# Designing a minibinder against ribosomal protein bS6

The target was bS6, a protein of the small ribosomal subunit, from Verrucomicrobiota. Its site lay across a β-sheet bearing Leu7, Ile9, Tyr60, Arg87, Leu89 and Ile91, bordered by a loop carrying Ala49 and Arg50 and a helix carrying Pro73 and Arg76.

Target sequence: MKRYEGLYILETAGKEENIKEAIDKISDEIKAHKGKVENVQKMDKKPFARGDAERNEGYYVNIIFQAPNDALPGLRSKLALTGLIYRQLYIIEPPPPRVKAKPALETTKA

The binder, 78 residues long, met this site with its first and third helices.

Starting sequence: SEAERERLLQELKEEFRVIAVDMVDELESGRMSMRTMRRMLRRVLDRLPDMPEAREYFEFFLAALRRNIEAMRRERAQ

The two are predicted to dock like this:
Amino acid sequence: MKRYEGLYILETAGKEENIKEAIDKISDEIKAHKGKVENVQKMDKKPFARGDAERNEGYYVNIIFQAPNDALPGLRSKLALTGLIYRQLYIIEPPPPRVKAKPALETTKA
Amino acid sequence: SEAERERLLQELKEEFRVIAVDMVDELESGRMSMRTMRRMLRRVLDRLPDMPEAREYFEFFLAALRRNIEAMRRERAQ
């Protein structure tokens, strides 16, 4: 089991019903692939960073979940077949920063 | 303030994610190198005050992104 952030650009740009449908589909597919959804963050519509896409903007969603490492190929394929997801990217959840956990007040010298 | 630092860090994380997912096809195809992606994310990082946690996240995010791209290429080659 690994913890991932799934980054999604949805196919729909404007219909709230379709946004909810896409998020529910992603969550269901994660669960179907032995995953557990931890958090869903709607990042709203944003312009594409590329600047030359067929679209000028997309609806971005970030989903934090756990799943076996071997689940991702099937998950990606199944979500691609839905027609609801424009792009999908998966990254491993970053560890907490260590620098803040030990202040530089020379605690090692006292 | 520490609340402002946390907010800046979260904004950085969001911008990195947006840029990465927007460019995922270019990264997978090789039309964009990881070096170019690093440079794009570095410009975002450079807009913040010097924050060690932001630099740590920058390196971690690039490493995680590289792993994902390599894994996707391996899976598609099968």

Each design was made from the best one so far, called the template, and compared with it. All structures and binding effects were computed and would need confirming by experiment.

1. V21A shortened a valine in the binder's first helix that rested against target Leu7, Ile9, Tyr60, Arg87, Gln88 and Leu89. The prediction was that it greatly weakened binding. No reliable bound arrangement emerged, probably because alanine was too small to fill this largely hydrophobic patch.

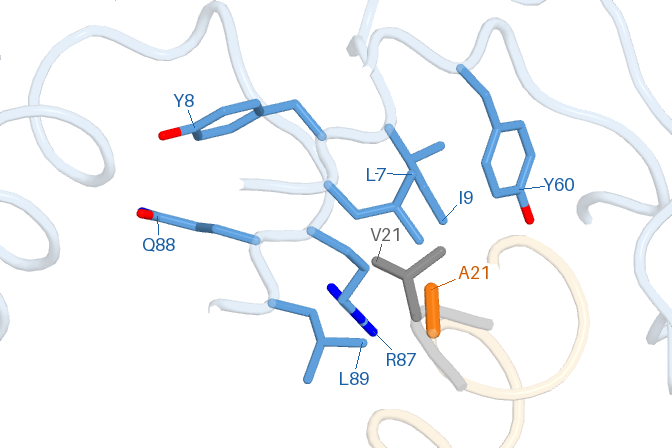
V21A with target Leu7, Ile9, Tyr60, Arg87 and Leu89, showing the old side chain in gray, the new in orange and target residues in blue. Dashes in these pictures mark polar contacts in a single prediction; the description keeps to bonds found in a majority of the models.

2. Y57I and L65F changed the third helix, where Tyr57 had no stable target contact and Leu65 lay against target Leu89. For this variant, predicted binding strength shrank sharply. The complex could not be modelled with confidence. Phenylalanine may have crowded the interface, or losing tyrosine may have disturbed the binder's fold; the effects were not separated.

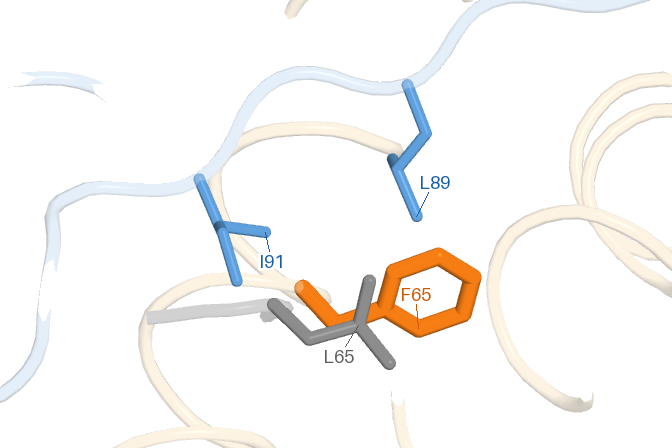
L65F beside target Leu89 and Ile91.

3. D22N neutralized an aspartate that touched target Phe48 and Ala49, hydrogen-bonded to that loop's backbone and formed a salt bridge with its Arg50. The variant was computed to bind far less strongly than the template. It had no dependable placement, suggesting that the loop needed a carboxylate for which a similarly sized amide could not substitute.

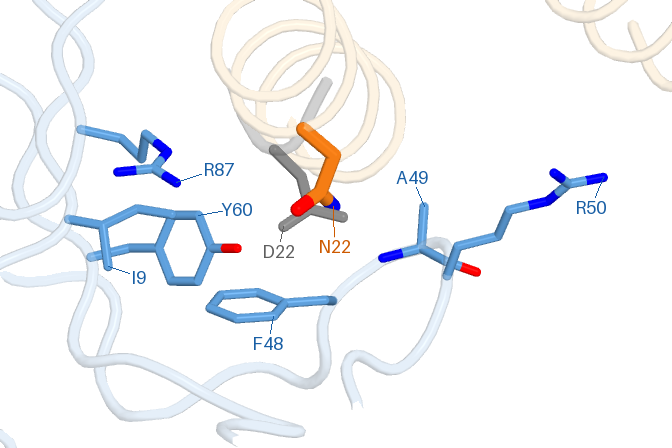
D22N among target Phe48, Ala49, Arg50, Tyr60 and Arg87.

4. M23G removed a side chain that leaned on target Ala49 and Arg50. The mutation was expected to strengthen binding, and this design became the template. Gly23 only grazed target Arg50 and Arg87. Binder Asp22 exchanged its hydrogen bond to the target's Arg50 backbone for one to target Tyr60, and binder Phe60 gained contact with target Ile91. Glycine usually destabilizes helices, but removing bulk here may have let neighboring residues settle better.

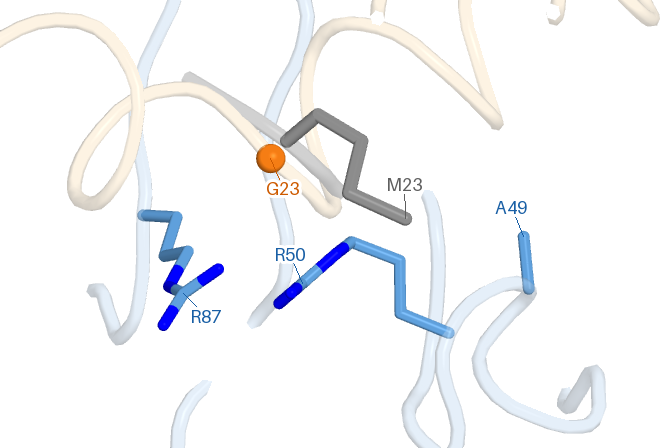
M23G near target Ala49, Arg50 and Arg87.

5. A71Q lengthened a third-helix residue that just brushed target Arg76. Predicted binding strength persisted at about the same level, and the template was retained. Glutamine made only glancing contact with target Pro73 and Arg76, apparently too little to matter.

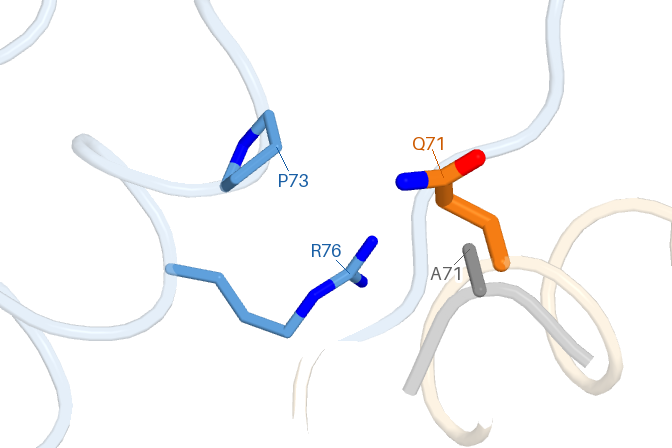
A71Q near target Pro73 and Arg76.

6. D25L replaced a first-helix aspartate that lay against target Arg87 and formed a salt bridge with it. In the model, the variant bound far less strongly than the template. Leucine still touched the arginine but could not pair with its charge, the likely cause. Binder Phe60 also lost contact with target Ile91, and binder Asn68 lost a hydrogen bond to target Arg76.

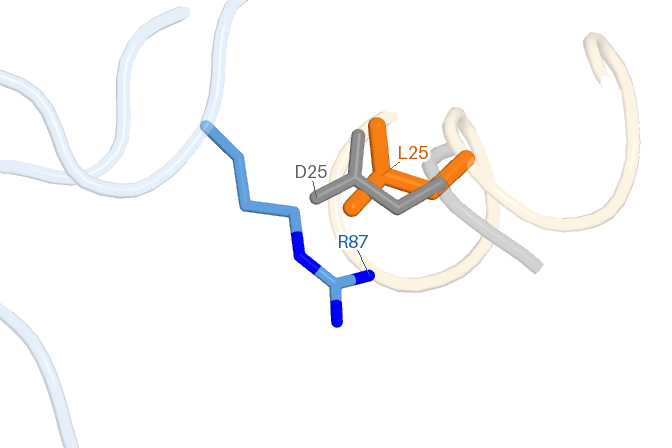
D25L beside target Arg87.

7. E75Q neutralized a third-helix glutamate that touched target Pro73 and formed a salt bridge with target Arg76. The mutation was predicted to weaken binding greatly. Glutamine kept the proline contact but not the salt bridge, and binder Phe60 parted from target Ile91. Since the side chains were similar in shape, charge seemed the important difference.

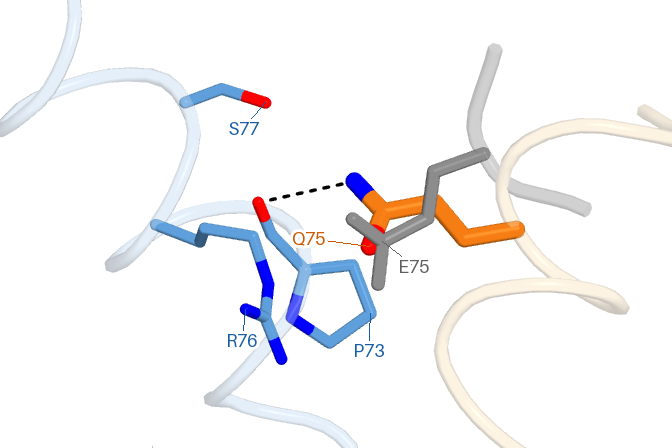
E75Q near target Pro73, Arg76 and Ser77.

8. G23A added a methyl group where glycine had lightly touched target Arg50 and Arg87. Computed binding strength fell. Alanine made no lasting target contact, and binder Asp25 lost its packing against target Arg87. With glycine favored over both alanine and methionine, even a small side chain here appeared to hinder the fit.

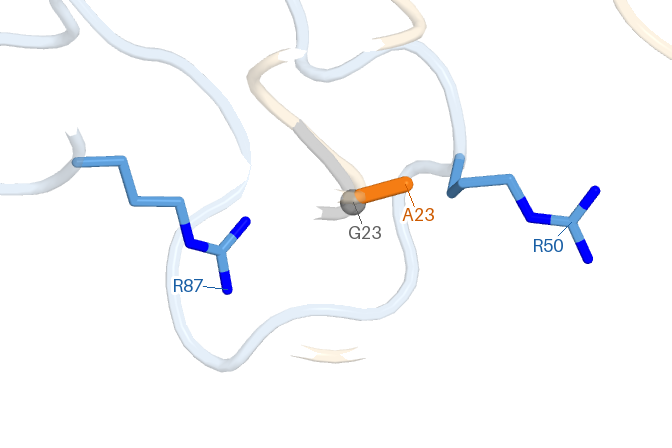
G23A near target Arg50 and Arg87.

9. D25S put a small polar residue in place of the aspartate paired with target Arg87. The variant was expected to bind much less strongly than the template. Serine hydrogen-bonded to the arginine, but the salt bridge was gone. Neither leucine's packing nor serine's hydrogen bond had sufficed, which pointed to a need for negative charge.

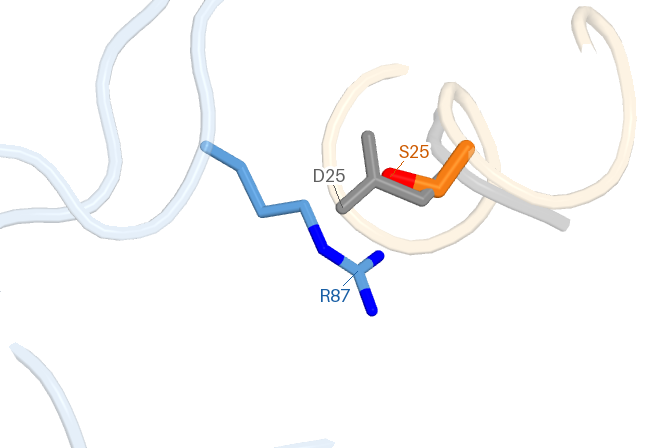
D25S beside target Arg87.

10. F60V trimmed a third-helix side chain that lay across target Ile91, Glu93, Pro94 and Pro95. The prediction was that binding stayed roughly unchanged, and the template kept phenylalanine. Valine made no consistent target contact, so the ring's packing, although broad, probably contributed little.

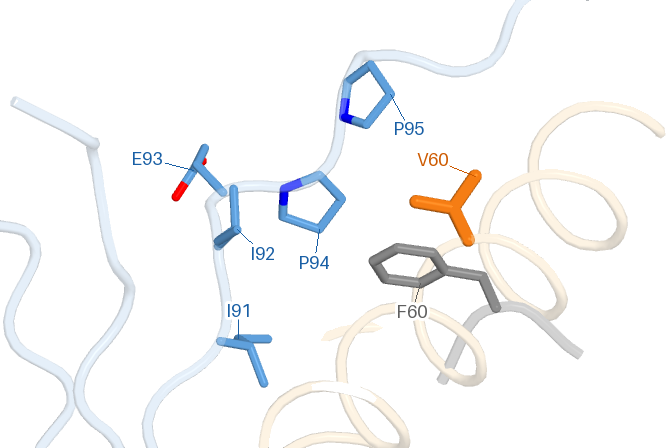
F60V alongside target Ile91, Glu93, Pro94 and Pro95.

11. R17K exchanged one basic residue for another in the first helix, where arginine touched target Glu5 and Leu7 and formed a salt bridge with the glutamate. Predicted binding strength grew, and this design became the template. Lysine made the same contacts, so these did not explain the gain.

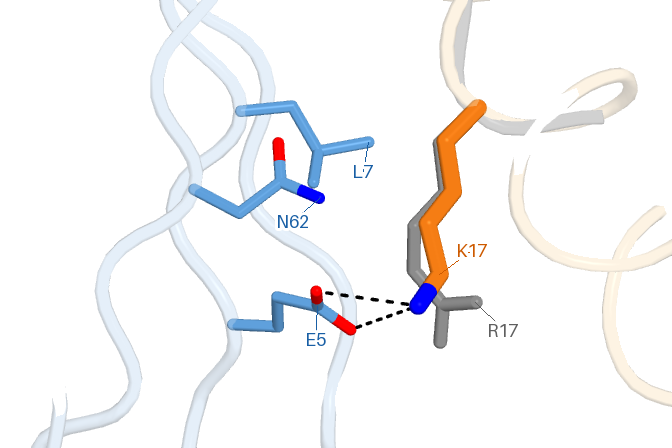
R17K near target Glu5, Leu7 and Asn62.

12. A63S and N68D altered the third helix. Ala63 had no stable target contact, whereas Asn68 touched target Leu89 and hydrogen-bonded to target Arg76 and the backbone of target Tyr90. The variant was computed to bind more strongly than the template, and both mutations were carried forward. Asp68 formed a salt bridge with the arginine, kept the other contacts and added packing against the tyrosine. Ser63 remained off the interface, and binder Val21 lost contact with target Gln88. The new charge pair was a plausible cause, but neither mutation was tested alone.

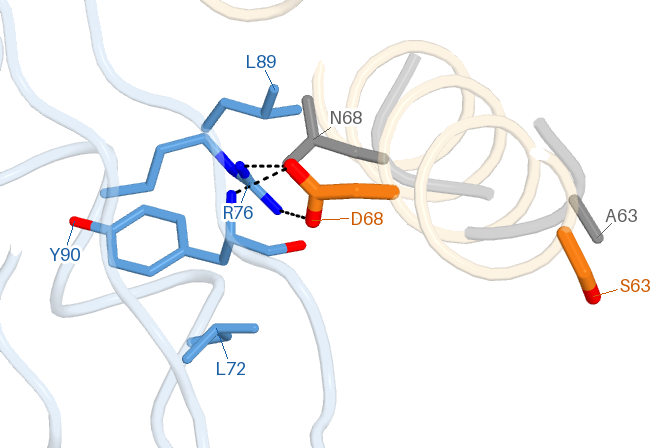
N68D and A63S with target Leu72, Arg76, Leu89 and Tyr90.

13. E14M and M72D replaced a first-helix glutamate resting on target Met43 and a third-helix methionine resting on target Arg76. Together they were predicted to weaken binding greatly. Met14 preserved its contact, while Asp72 scarcely reached the arginine. Lost packing, or repulsion from binder Asp68 and Glu75, may have been responsible, although a cost from E14M could not be excluded.

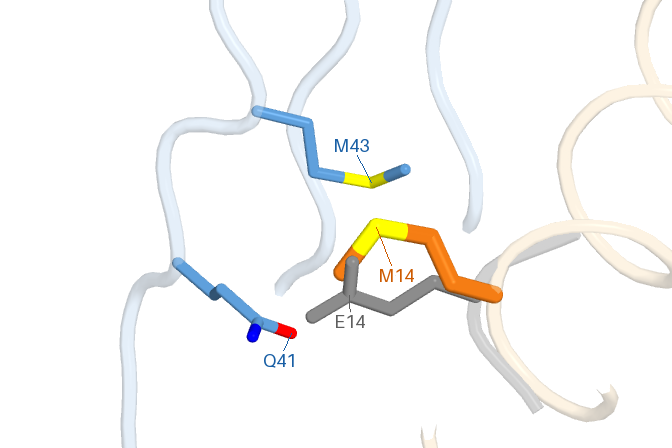
E14M near target Gln41 and Met43.

14. E75Y put an aromatic ring in place of the glutamate that touched target Pro73 and paired with target Arg76. Modelled binding strength dropped steeply. Tyrosine, like glutamine, kept the proline contact without the salt bridge, again suggesting that charge mattered. Binder Glu26 gained contact with target Arg50, but binder Phe60 and Arg67 left target Ile91 and Ile92, and binder Asp68 lost its hydrogen bond to the target backbone.

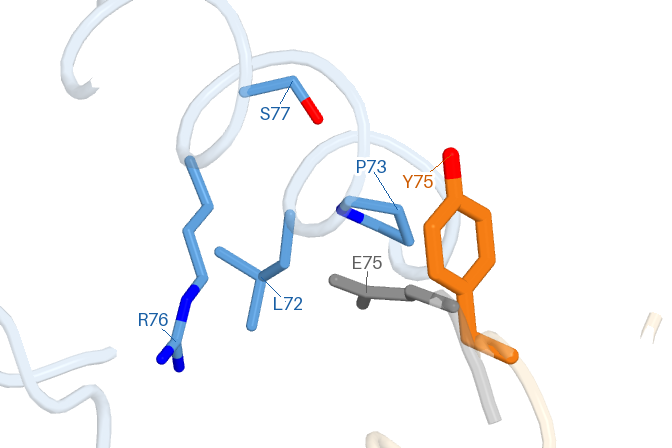
E75Y near target Leu72, Pro73, Arg76 and Ser77.

15. R67A cut back a third-helix arginine that leaned on target Ile92. The variant was predicted to bind about as strongly as the template and was not adopted. Alanine had no sustained target contact, implying that this interaction was dispensable.

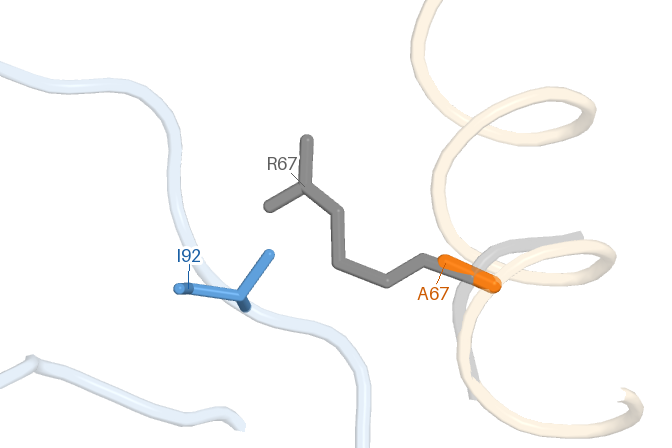
R67A beside target Ile92.

16. A20S added a hydroxyl to a first-helix alanine in slight contact with target Leu89. The mutation was expected to weaken binding severely. Serine grazed target Leu7 and Leu89, and the binder shifted: its Phe60 and Ala64 lost target Ile91, and its Arg67 lost target Ile92. A polar group was probably costly beside leucine side chains, which offered no hydrogen-bond partner.

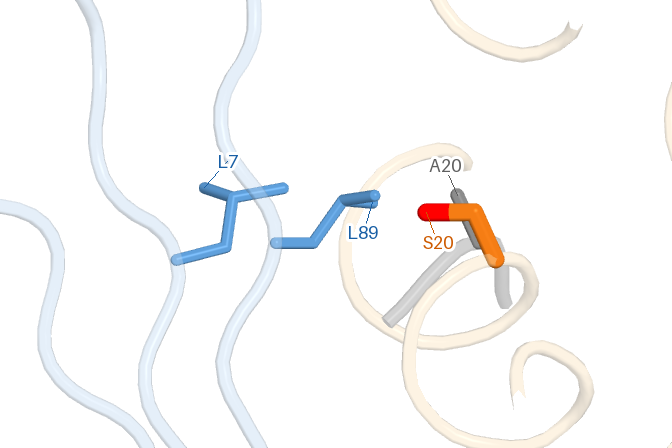
A20S near target Leu7 and Leu89.

17. E56D shortened a third-helix glutamate that had no regular contact with the target. Computed binding strength held about level, and the template stood. Aspartate likewise stayed off the interface, and its preserved charge presumably made the exchange easy to tolerate.

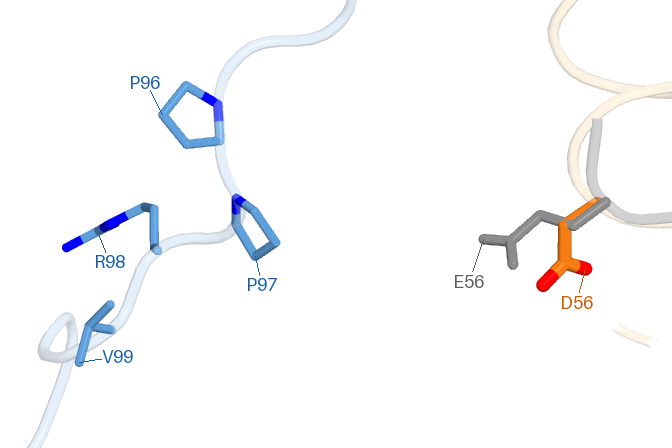
E56D with target Pro96, Pro97, Arg98 and Val99.

The best design was the twelfth, which carried R17K, M23G, A63S and N68D. Its interface was modelled with confidence, and it was predicted to bind far more strongly than the starting design.

Final sequence: SEAERERLLQELKEEFKVIAVDGVDELESGRMSMRTMRRMLRRVLDRLPDMPEAREYFEFFLSALRRDIEAMRRERAQ

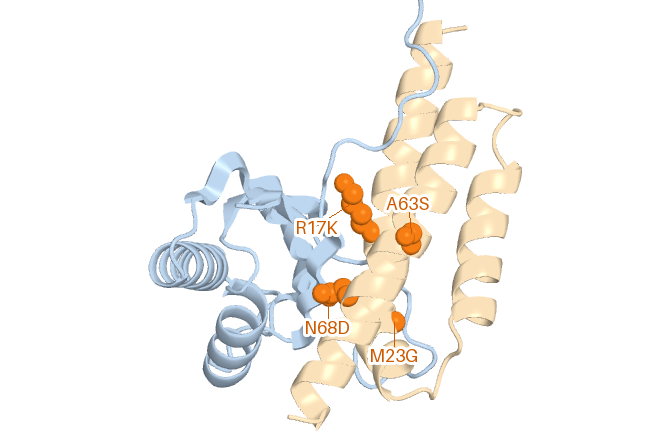
The final complex, with the target in pale blue, the binder in pale orange and side chains that differ from the start as orange spheres.

Against this target, the predictions favored a hydrophobic center flanked by acidic residues. On the binder's first helix, they favored Val21 to fill the patch around target Leu7, Ile9 and Leu89, with small, nonpolar Ala20 beside it. Glycine was preferred at binder position 23, and lysine over arginine at position 17, opposite target Glu5. Binder Asp22, Asp25 and Glu75 supplied carboxylates for target Arg50, Arg87 and Arg76, respectively. Binder Leu65, Asp68 and Met72 also appeared suitable, though the evidence came only from paired mutations.

The changes to avoid, by these predictions, were removing the charge at binder positions 22, 25 or 75, shrinking Val21, making position 20 polar and adding a side chain at position 23. Binder positions 56, 60, 67 and 71 tolerated the substitutions tried and seemed the safest places for variation.